# Mutations in an antibody Fv against YfcL

The target is the YfcL protein of Marinomonas primoryensis: MTITFAERADQLCDRLREMEHHAEEGDQLFYCAYLLGLLGLHSGTEGEGQKVFDNAFTTILQETLEVEGVMESDQENITALWETICKKEIS

The starting Fv, numbered sequentially along each chain: VH: EVQLVESGGGLIQPGGSLRLSCVVSGFTLLLYMMSWIRQAPGKGLEWVSVIIHGERAHYADSVKGRFTISRDSSQNTLYLQMNSLRAEDTAVYYCARYFHTFAAWGQGTLVTVSS VL: DIQMTQSPSPLSASVGDRVTITCQASQDISDRLNWYQQKPGKAPKLLIHDATSLQAGVPSRFSGSGSGTDFTFTISSLQPEDIATYYCQQSYNFTITFGGGTKVEIK

Here is the predicted structure of the unmutated complex.
């Protein structure tokens, strides 16, 4: 069964909202907000396949972080968070 | 190049309303938290409000229930609706992009609340 | 709310002096503290983020230290262009607060 891009984006957003809910304060909240915003901007893309979506979004994320001039340390942390939510399974 | 430009300030009587605007360019508005910070003449900086993802907002106690922060990403504009204005709201109002620091600020717009 | 207590205010010093400004938070904020410089009629400018990290393009005479509740901002050798008001700001939560400011004057 192949997940649509819209369904994958929703799944990843749910994982981010869960992580945001468990975060007290600090940088985690900023990084979750960044990824939620970017996923929202790109969730309307047509297509199917989890790996296809995740690979395409990874490219979009890297390009966006560079164009927006995000500090290197924040780029590293946002990327690590993205990698974490891509592999996270929700039972 | 990141730019933020505030407008909408002016002279208003107590109890009146104003809406401030902040037009942004050089970055994607929705990816950042956005804030209003004010400074009364000769005084220090006072945080007013912040808007975060999902259009959730936080407010300083001094403005809760009277001020509303909002944004329109299609127009690259941040707003501050100020109702029930008081003399102590007199200040220069700055908009600023917030991503755990205020690295980008506008020039400010003056709001004067006086009888 | 996290209260930020900043001292001294005001401060007078001579060119070349070492200037030290302190900021105390009412609770542990880890390293979530930023320092800003504001000159009259201008918006604040970020100098130091996360207590110790110097913003790009900021002169190395500026430095920050501390974590938890007690933070220090230092100008190692005061220059005439450093006449300004300096603010600390906590970024620990979304109820953001600034210190009261320290006006630095040259004598």
């Amino acid at each position: 069964m192949t997940i649509t891009f819209a369904e994958r984006a929703d799944q990843l957003c749910d994982r981010l909202r869960e992580m945001e809910h468990h975060a007290e304060e600090g940088d985690q909240l900023f990084y979750c907000a960044y990824l939620l915003g970017l996923l929202g901007l790109h969730s309307g893309t047509e297509g199917e396949g989890q790996k296809v979506f995740d690979n395409a979004f990874t490219t979009i994320l890297q390009e966006t972080l560079e164009v927006e001039g995000v500090m290197e340390s924040d780029q590293e942390n946002i990327t690590a968070l993205w990698e974490t939510i891509c592999k996270k399974e929700i039972s | 190049e990141v730019q933020l430009v505030e407008s909408g300030g002016g002279l208003i009587q107590p109890g009146g309303s104003l809406r401030l605007s902040c037009v942004v360019s050089g970055f994607t508005l929705l990816l950042y938290m956005m804030s209003w910070i004010r400074q009364a003449p000769g005084k220090g900086l006072e945080w007013v409000s912040v808007i975060i993802h999902g259009e959730r907002a936080h407010y300083a106690d001094s403005v809760k229930g009277r001020f509303t922060i909002s944004r329109d990403s299609s127009q690259n504009t941040l707003y501050l609706q100020m109702n029930s204005l008081r003399a102590e709201d007199t200040a220069v109002y700055y908009c600023a992009r917030y991503f755990h620091t205020f690295a980008a600020w506008g020039q400010g717009t003056l709001v004067t609340v006086s009888s | 709310d996290i209260q930020m207590t900043q001292s001294p205010s005001p401060l007078s010093a001579s060119v070349g002096d070492r200037v030290t400004i302190t900021c105390q938070a009412s609770q542990d904020i880890s390293d979530r503290l930023n320092w800003y410089q504001q000159k009259p009629g201008k918006a604040p400018k970020l100098l130091i983020h996360d207590a110790t990290s110097l913003q790009a393009g900021v002169p190395s005479r500026f430095s920050g230290s501390g974590s938890g509740t007690d933070f220090t901002f230092t100008i190692s050798s005061l220059q005439p262009e450093d006449i300004a008001t300096y603010y600390c700001q906590q970024s620990y939560n979304f109820t953001i607060t600034f210190g009261g400011g320290t006006k630095v004057e040259i004598k």

Every structure here, and every gain, loss or lack of change in affinity, is a computational estimate rather than a measurement.

1. With VH Y32P, predicted affinity stays about where it was. The CDR-H1 tyrosine hydrogen-bonds to target E68, whereas proline only rests against it. The pose shifts: VH T28 loses a hydrogen bond to E68 and VH L31 leaves target Y34 and L38, while VH R97 reaches the E68 backbone and VH I52 meets target A33. These changes may offset each other. The starting design remains the template, the best design so far, on which each step builds.

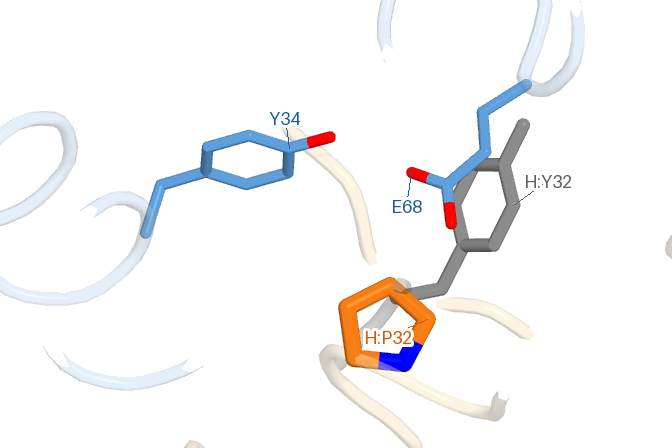
VH Y32P near target Y34 and E68, with the old binder laid onto the new pose, the old side chain gray, the new one orange and target residues blue. Only one of the repeated predictions is pictured each time, with dashes for its possible hydrogen bonds; a bond that most other predictions lack is treated as absent in the text.

2. Introducing VL H49F leaves computed affinity essentially unchanged, and the template keeps its histidine. This framework residue lies against target M71, while phenylalanine finds no lasting contact, which suggests that the M71 contact contributes little.

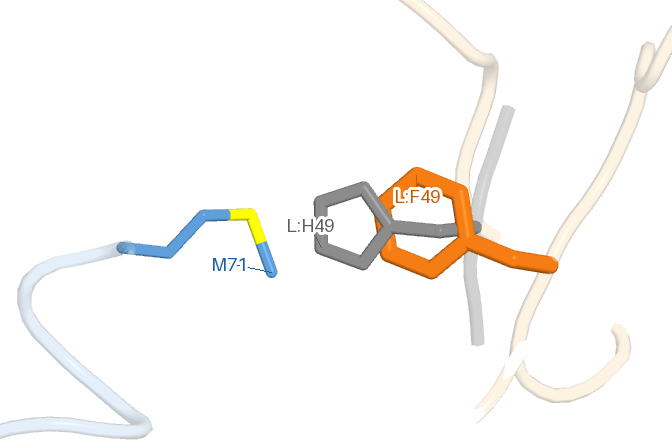
VL H49F beside target M71.

3. The binder is altered by VH R56Y/H100R, and its predicted grip tightens. In CDR-H2, position 56 gives up a salt bridge to target E20, which the tyrosine only grazes. In CDR-H3, position 100 stays against target F30 but trades a hydrogen bond to D27 for a salt bridge to D74. A long, positive side chain plausibly suits this acidic patch, though neither mutation is tested alone. Both enter the template.

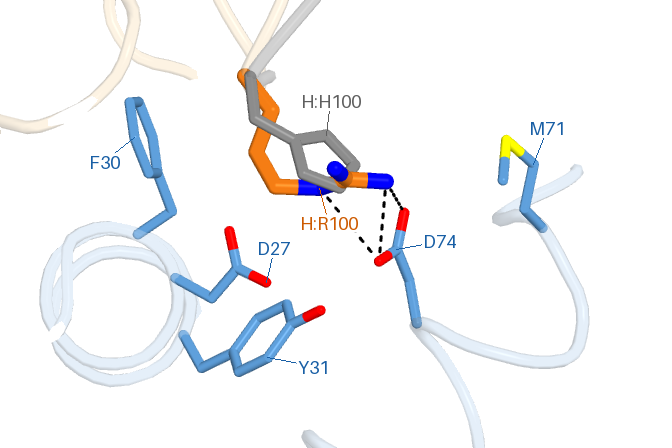
VH H100R among target D27, F30, Y31, M71 and D74.

4. With VH L30Q, modelled affinity rises, and the mutation is kept. Leucine and glutamine both lie against target L41, so the contacts do not explain the gain. An amide may simply be more comfortable if the position is partly exposed to water.

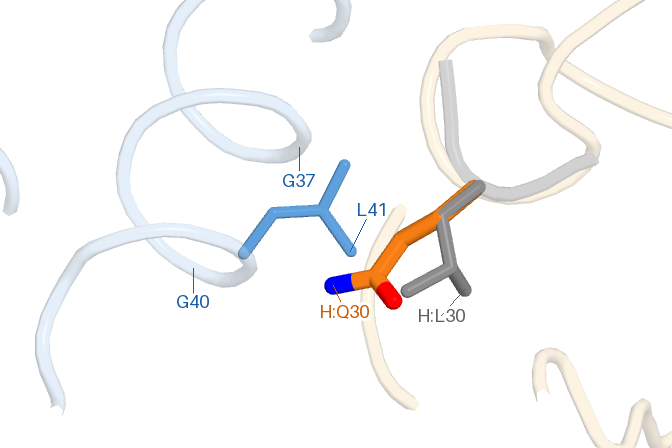
VH L30Q near target G37, G40 and L41.

5. Introducing VH H53F sharply decreases predicted affinity. The CDR-H2 histidine hydrogen-bonds to target E20 and fits against E20, A33 and L36. Phenylalanine cannot make that bond and settles on target Y34 and G37 instead. Meanwhile VH L31 and Y32 lose Y34, and VH T28 loses its backbone hydrogen bond to target E68, so the ring appears to disturb CDR-H1. The template is unchanged.

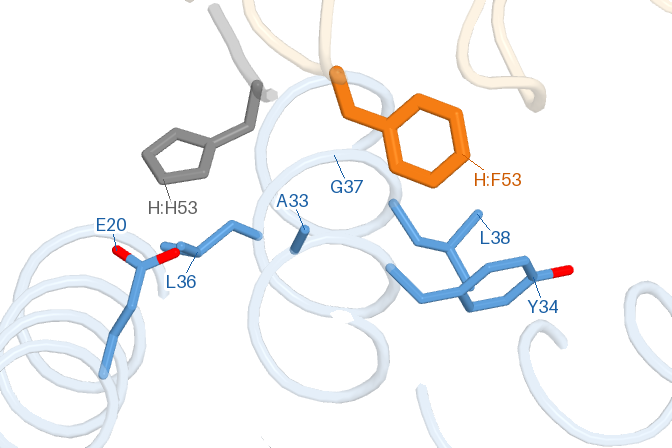
VH H53F with target E20, A33, Y34, L36 and G37.

6. The binder takes VL R32H, and its computed grip is much as before. The CDR-L1 arginine forms a salt bridge with target D27, while histidine only brushes E25 and D27. VL D50 now sits near the like-charged D27, and VH Q30 gains a hydrogen bond to the target G37 backbone. The salt bridge seems either dispensable or compensated. The mutation is not kept.

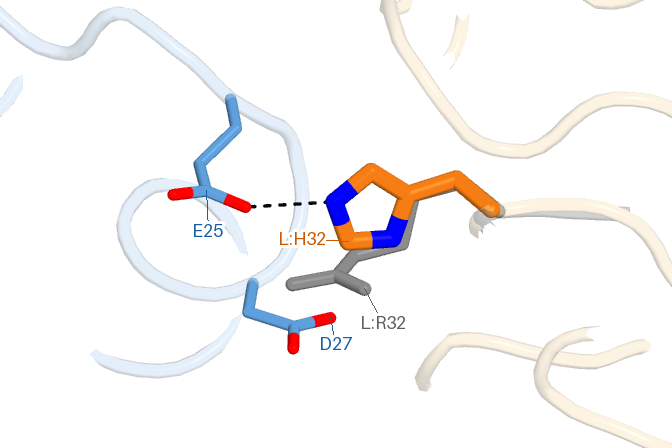
VL R32H beside target E25 and D27.

7. With VH H53D/H58K and VL R32F/N93S, predicted affinity rises, and all four join the template. VL F32 replaces the salt bridge to target D27 with a ring laid over G26 and D27. VH D53 loses the histidine's contacts and puts a negative charge near target E20, which would ordinarily be unfavorable. VH K58 has no steady partner, and VL S93 just reaches target E25. Elsewhere, VH M33 meets target L29, VH R100 closes on target D74, and VH Q30 bonds to the target G37 backbone. The added packing may outweigh the repulsion, but no single mutation can be credited.

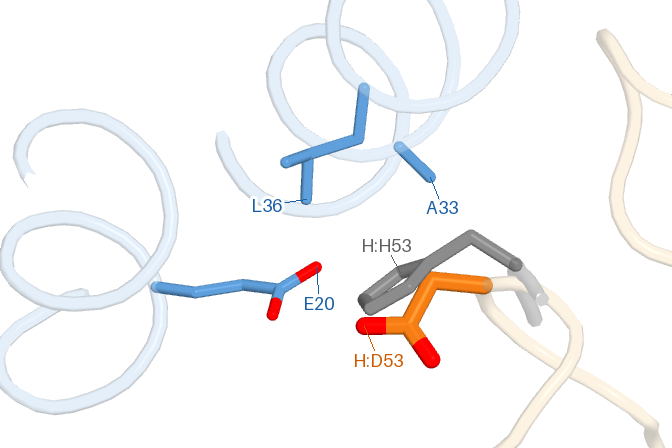
VH H53D with target E20, A33 and L36.

8. Introducing VH L31F with VL Y92F greatly decreases modelled affinity, and both are dropped. VH F31 keeps the leucine's contacts with target Y34, G37, L38 and E68 and extends to L41 and T64. VL F92 stays on target E25 but loses the backbone-to-backbone hydrogen bond with G26, and VL F32 comes off target D27. That bond does not use the tyrosine hydroxyl, so its loss implies a displaced backbone. Either mutation could be responsible, and wider contact need not mean a better fit.

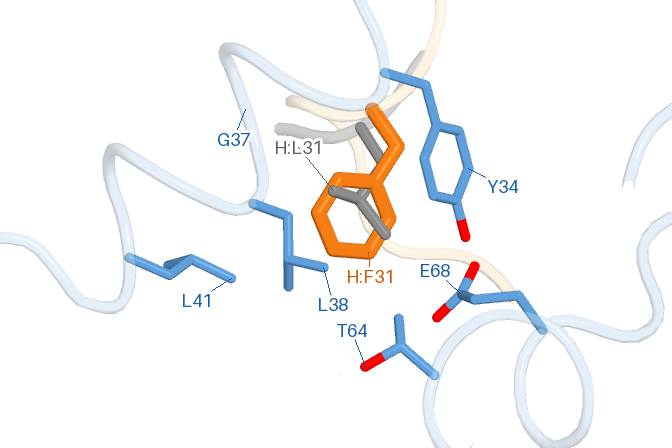
VH L31F among target Y34, G37, L38, L41, T64 and E68.

9. The binder is altered by VH L29F, which tightens its predicted grip and is carried forward. Neither side chain makes steady contact with the target, so the effect is presumably indirect, perhaps through packing beneath CDR-H1 that adjusts the neighboring loop. In CDR-H2, VH D53 now meets target A33, and VH Y56 settles on target E20 and L29. VH Q30 loses its bond to target G37, and VH R100 its packing against target D27.

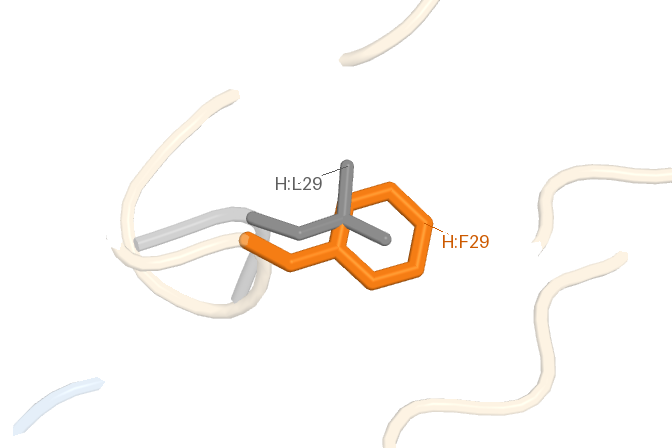
VH L29F, with no target residue close enough to be drawn.

10. With VH T28P/Y32V and VL S91I/Y92L, predicted affinity falls steeply, and the template stands. The variant cannot be placed reliably on the target, so only the old contacts offer clues. VH T28 and Y32 both hydrogen-bond to target E68; proline has neither a hydroxyl nor a backbone NH, and valine has no polar side chain. Leucine likewise lacks the hydroxyl of VL Y92, a residue that bonds to target E25, while VL I91 adds bulk near target G26 and F30. Disturbing both chains' polar contacts together may be too much.

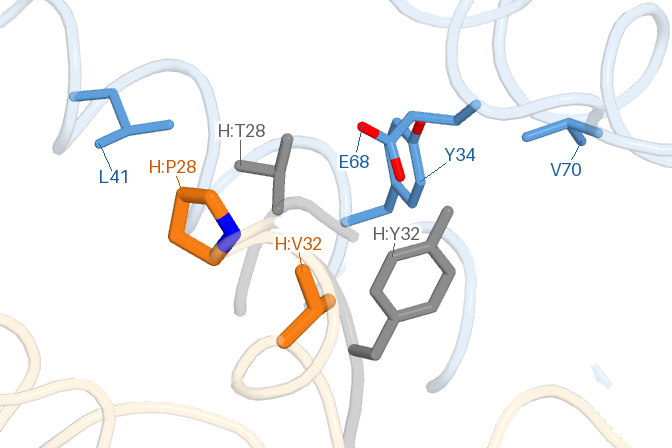
VH Y32V and T28P, laid onto the template's pose, near target Y34, L41, E68 and V70.

11. Introducing VH K58F strongly decreases computed affinity, so lysine stays. It only skims target E24, whereas phenylalanine lies against target L29. Yet VH Y32 loses its packing on target Y34 and E68, and VH D53 leaves target A33. The new hydrophobic contact may draw the Fv out of a better seating, and removing a positive charge near an acidic loop may also cost something.

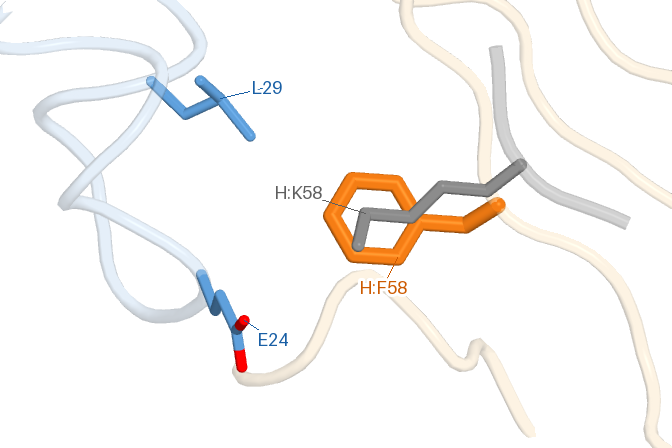
VH K58F beside target E24 and L29.

12. The binder takes VH L31I/Y32N/Y56R and VL S91G, and its predicted grip loosens greatly. VH I31 retains target Y34, G37 and L38 but loses E68. VH N32 hardly reaches E68, giving up the tyrosine's hydrogen bond and packing. VH R56 restores the salt bridge to target E20 but leaves target L29, as do VH M33 and I52. VL G91 remains marginal to the interface. Thinner contact around E68 and L29 is a plausible cause, though the mutations cannot be separated. None is kept.

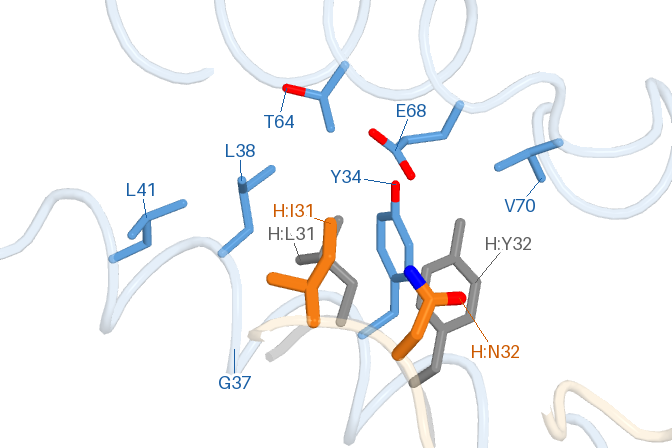
VH L31I and Y32N with target Y34, G37, L38 and E68.

13. With VH Y98W, modelled affinity drops sharply, and the template keeps tyrosine. Both CDR-H3 rings sit against target F30, but with tryptophan, packing is lost between VH D53 and target A33, VH Y56 and target E20, and VL Y92 and target G26. The larger indole probably acts as a wedge, holding the surrounding loops away.

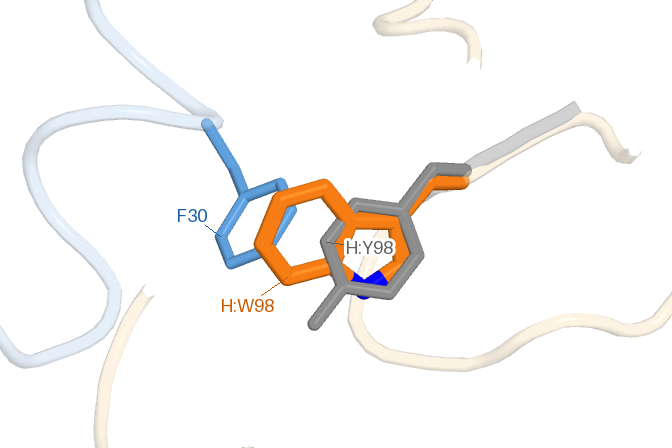
VH Y98W against target F30.

14. Introducing VH F99L greatly decreases predicted affinity, and it is discarded. The CDR-H3 phenylalanine spans target F30, Y31, Y34 and D74, while leucine reaches only F30 and Y34. VH R100 gains a hydrogen bond to target Y31, but VH Y32 and D53 both lose packing. This aromatic patch seems to need a broad, flat ring, with hydrophobicity alone being insufficient.

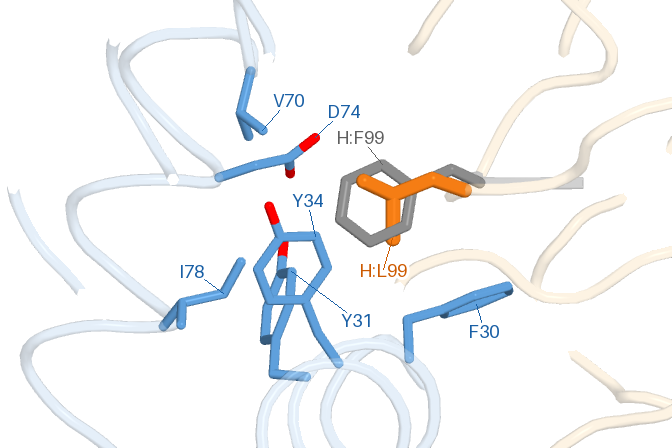
VH F99L among target F30, Y31, Y34 and D74.

15. The binder is altered by VL F94K, and its computed grip loosens. The CDR-L3 phenylalanine covers target E24, L29 and F30. Lysine keeps L29 and hydrogen-bonds to the backbone of target E20 and H21, which VH I52 and Y56 respectively also come to touch. However, VH Y32 again loses its packing on target Y34 and E68, and VH D53 leaves target A33. The new contacts apparently do not repay these losses, and the template is unchanged.

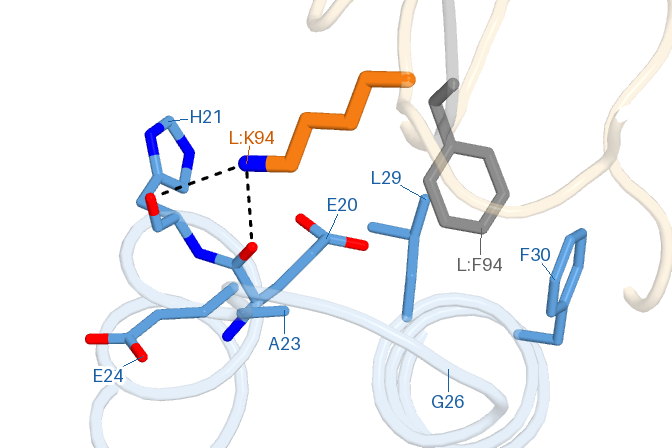
VL F94K with target E20, H21, E24, L29 and F30.

16. With VH L31I/R100Y and VL Y92T/F94I, predicted affinity falls steeply, and the set is not adopted. No trustworthy binding geometry emerges, so the new contacts are unknown. Tyrosine cannot reproduce the salt bridge from VH R100 to target D74, and CDR-L3 loses the rings that cover target E24, E25, G26, L29 and F30. These losses, or the altered branching at VH 31, could each contribute.

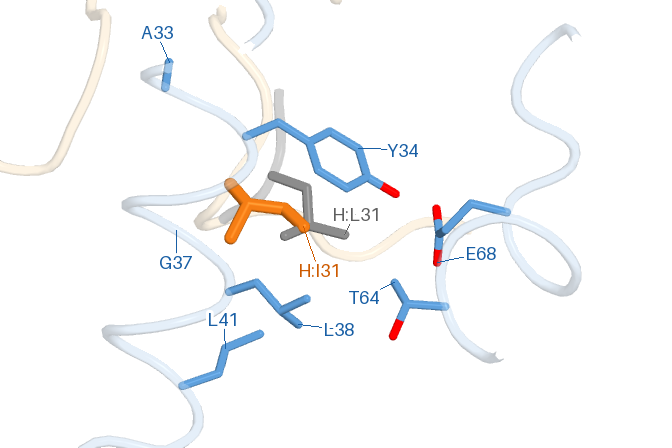
VH L31I, laid onto the template's pose, near target Y34, G37, L38 and E68.

The best design overall is the template from step 9, carrying VH L29F/L30Q/H53D/R56Y/H58K/H100R and VL R32F/N93S. It is predicted to bind far better than the starting Fv, and its interface is modelled with confidence.

Its sequence: VH: EVQLVESGGGLIQPGGSLRLSCVVSGFTFQLYMMSWIRQAPGKGLEWVSVIIDGEYAKYADSVKGRFTISRDSSQNTLYLQMNSLRAEDTAVYYCARYFRTFAAWGQGTLVTVSS VL: DIQMTQSPSPLSASVGDRVTITCQASQDISDFLNWYQQKPGKAPKLLIHDATSLQAGVPSRFSGSGSGTDFTFTISSLQPEDIATYYCQQSYSFTITFGGGTKVEIK

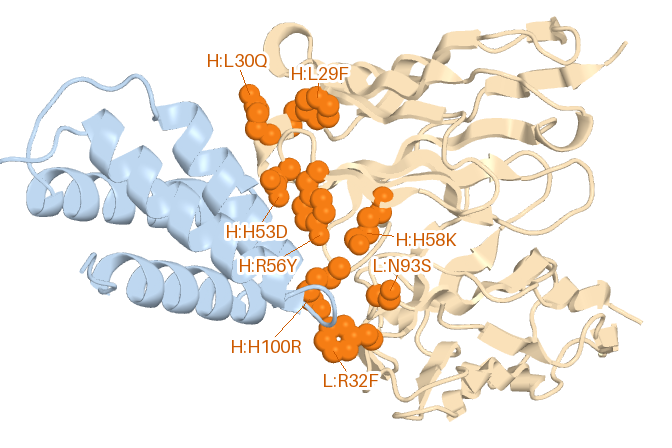
The whole final complex, with the target pale blue, the binder pale orange and side chains that differ from the start as orange spheres.

The predictions favor a binder that surrounds target L29, F30, Y31 and Y34 with aromatic side chains of closely matched size: tyrosine at VH 98 and phenylalanine at VH 99 and VL 94. Beside this core, VH L31 lies along the target helix at Y34, G37 and L38. Polar contacts complete the site, with VH T28 and Y32 bonding to target E68, VH R100 pairing with target D74, and VL Y92 holding target E25 and the G26 backbone. Phenylalanine at VH 29 and glutamine at VH 30 each help as single mutations, without a new contact of their own. VL 32 and VL 49 look more permissive, and VH 32 tolerates proline in the starting design, with a shifted pose.

The predictions disfavor enlarging VH 98, replacing the rings at VH 99 or VL 94, placing phenylalanine at VH 53 or 58, and changing several hydrogen-bonding residues together. Pairing with every acidic residue seems unnecessary: a salt bridge from VH R100 to target D27 appears in steps 5, 11, 13 and 15, all predicted to bind less well. Above all, they favor mutations that leave CDR-H1 seated on target Y34 and E68 and the aromatic core intact.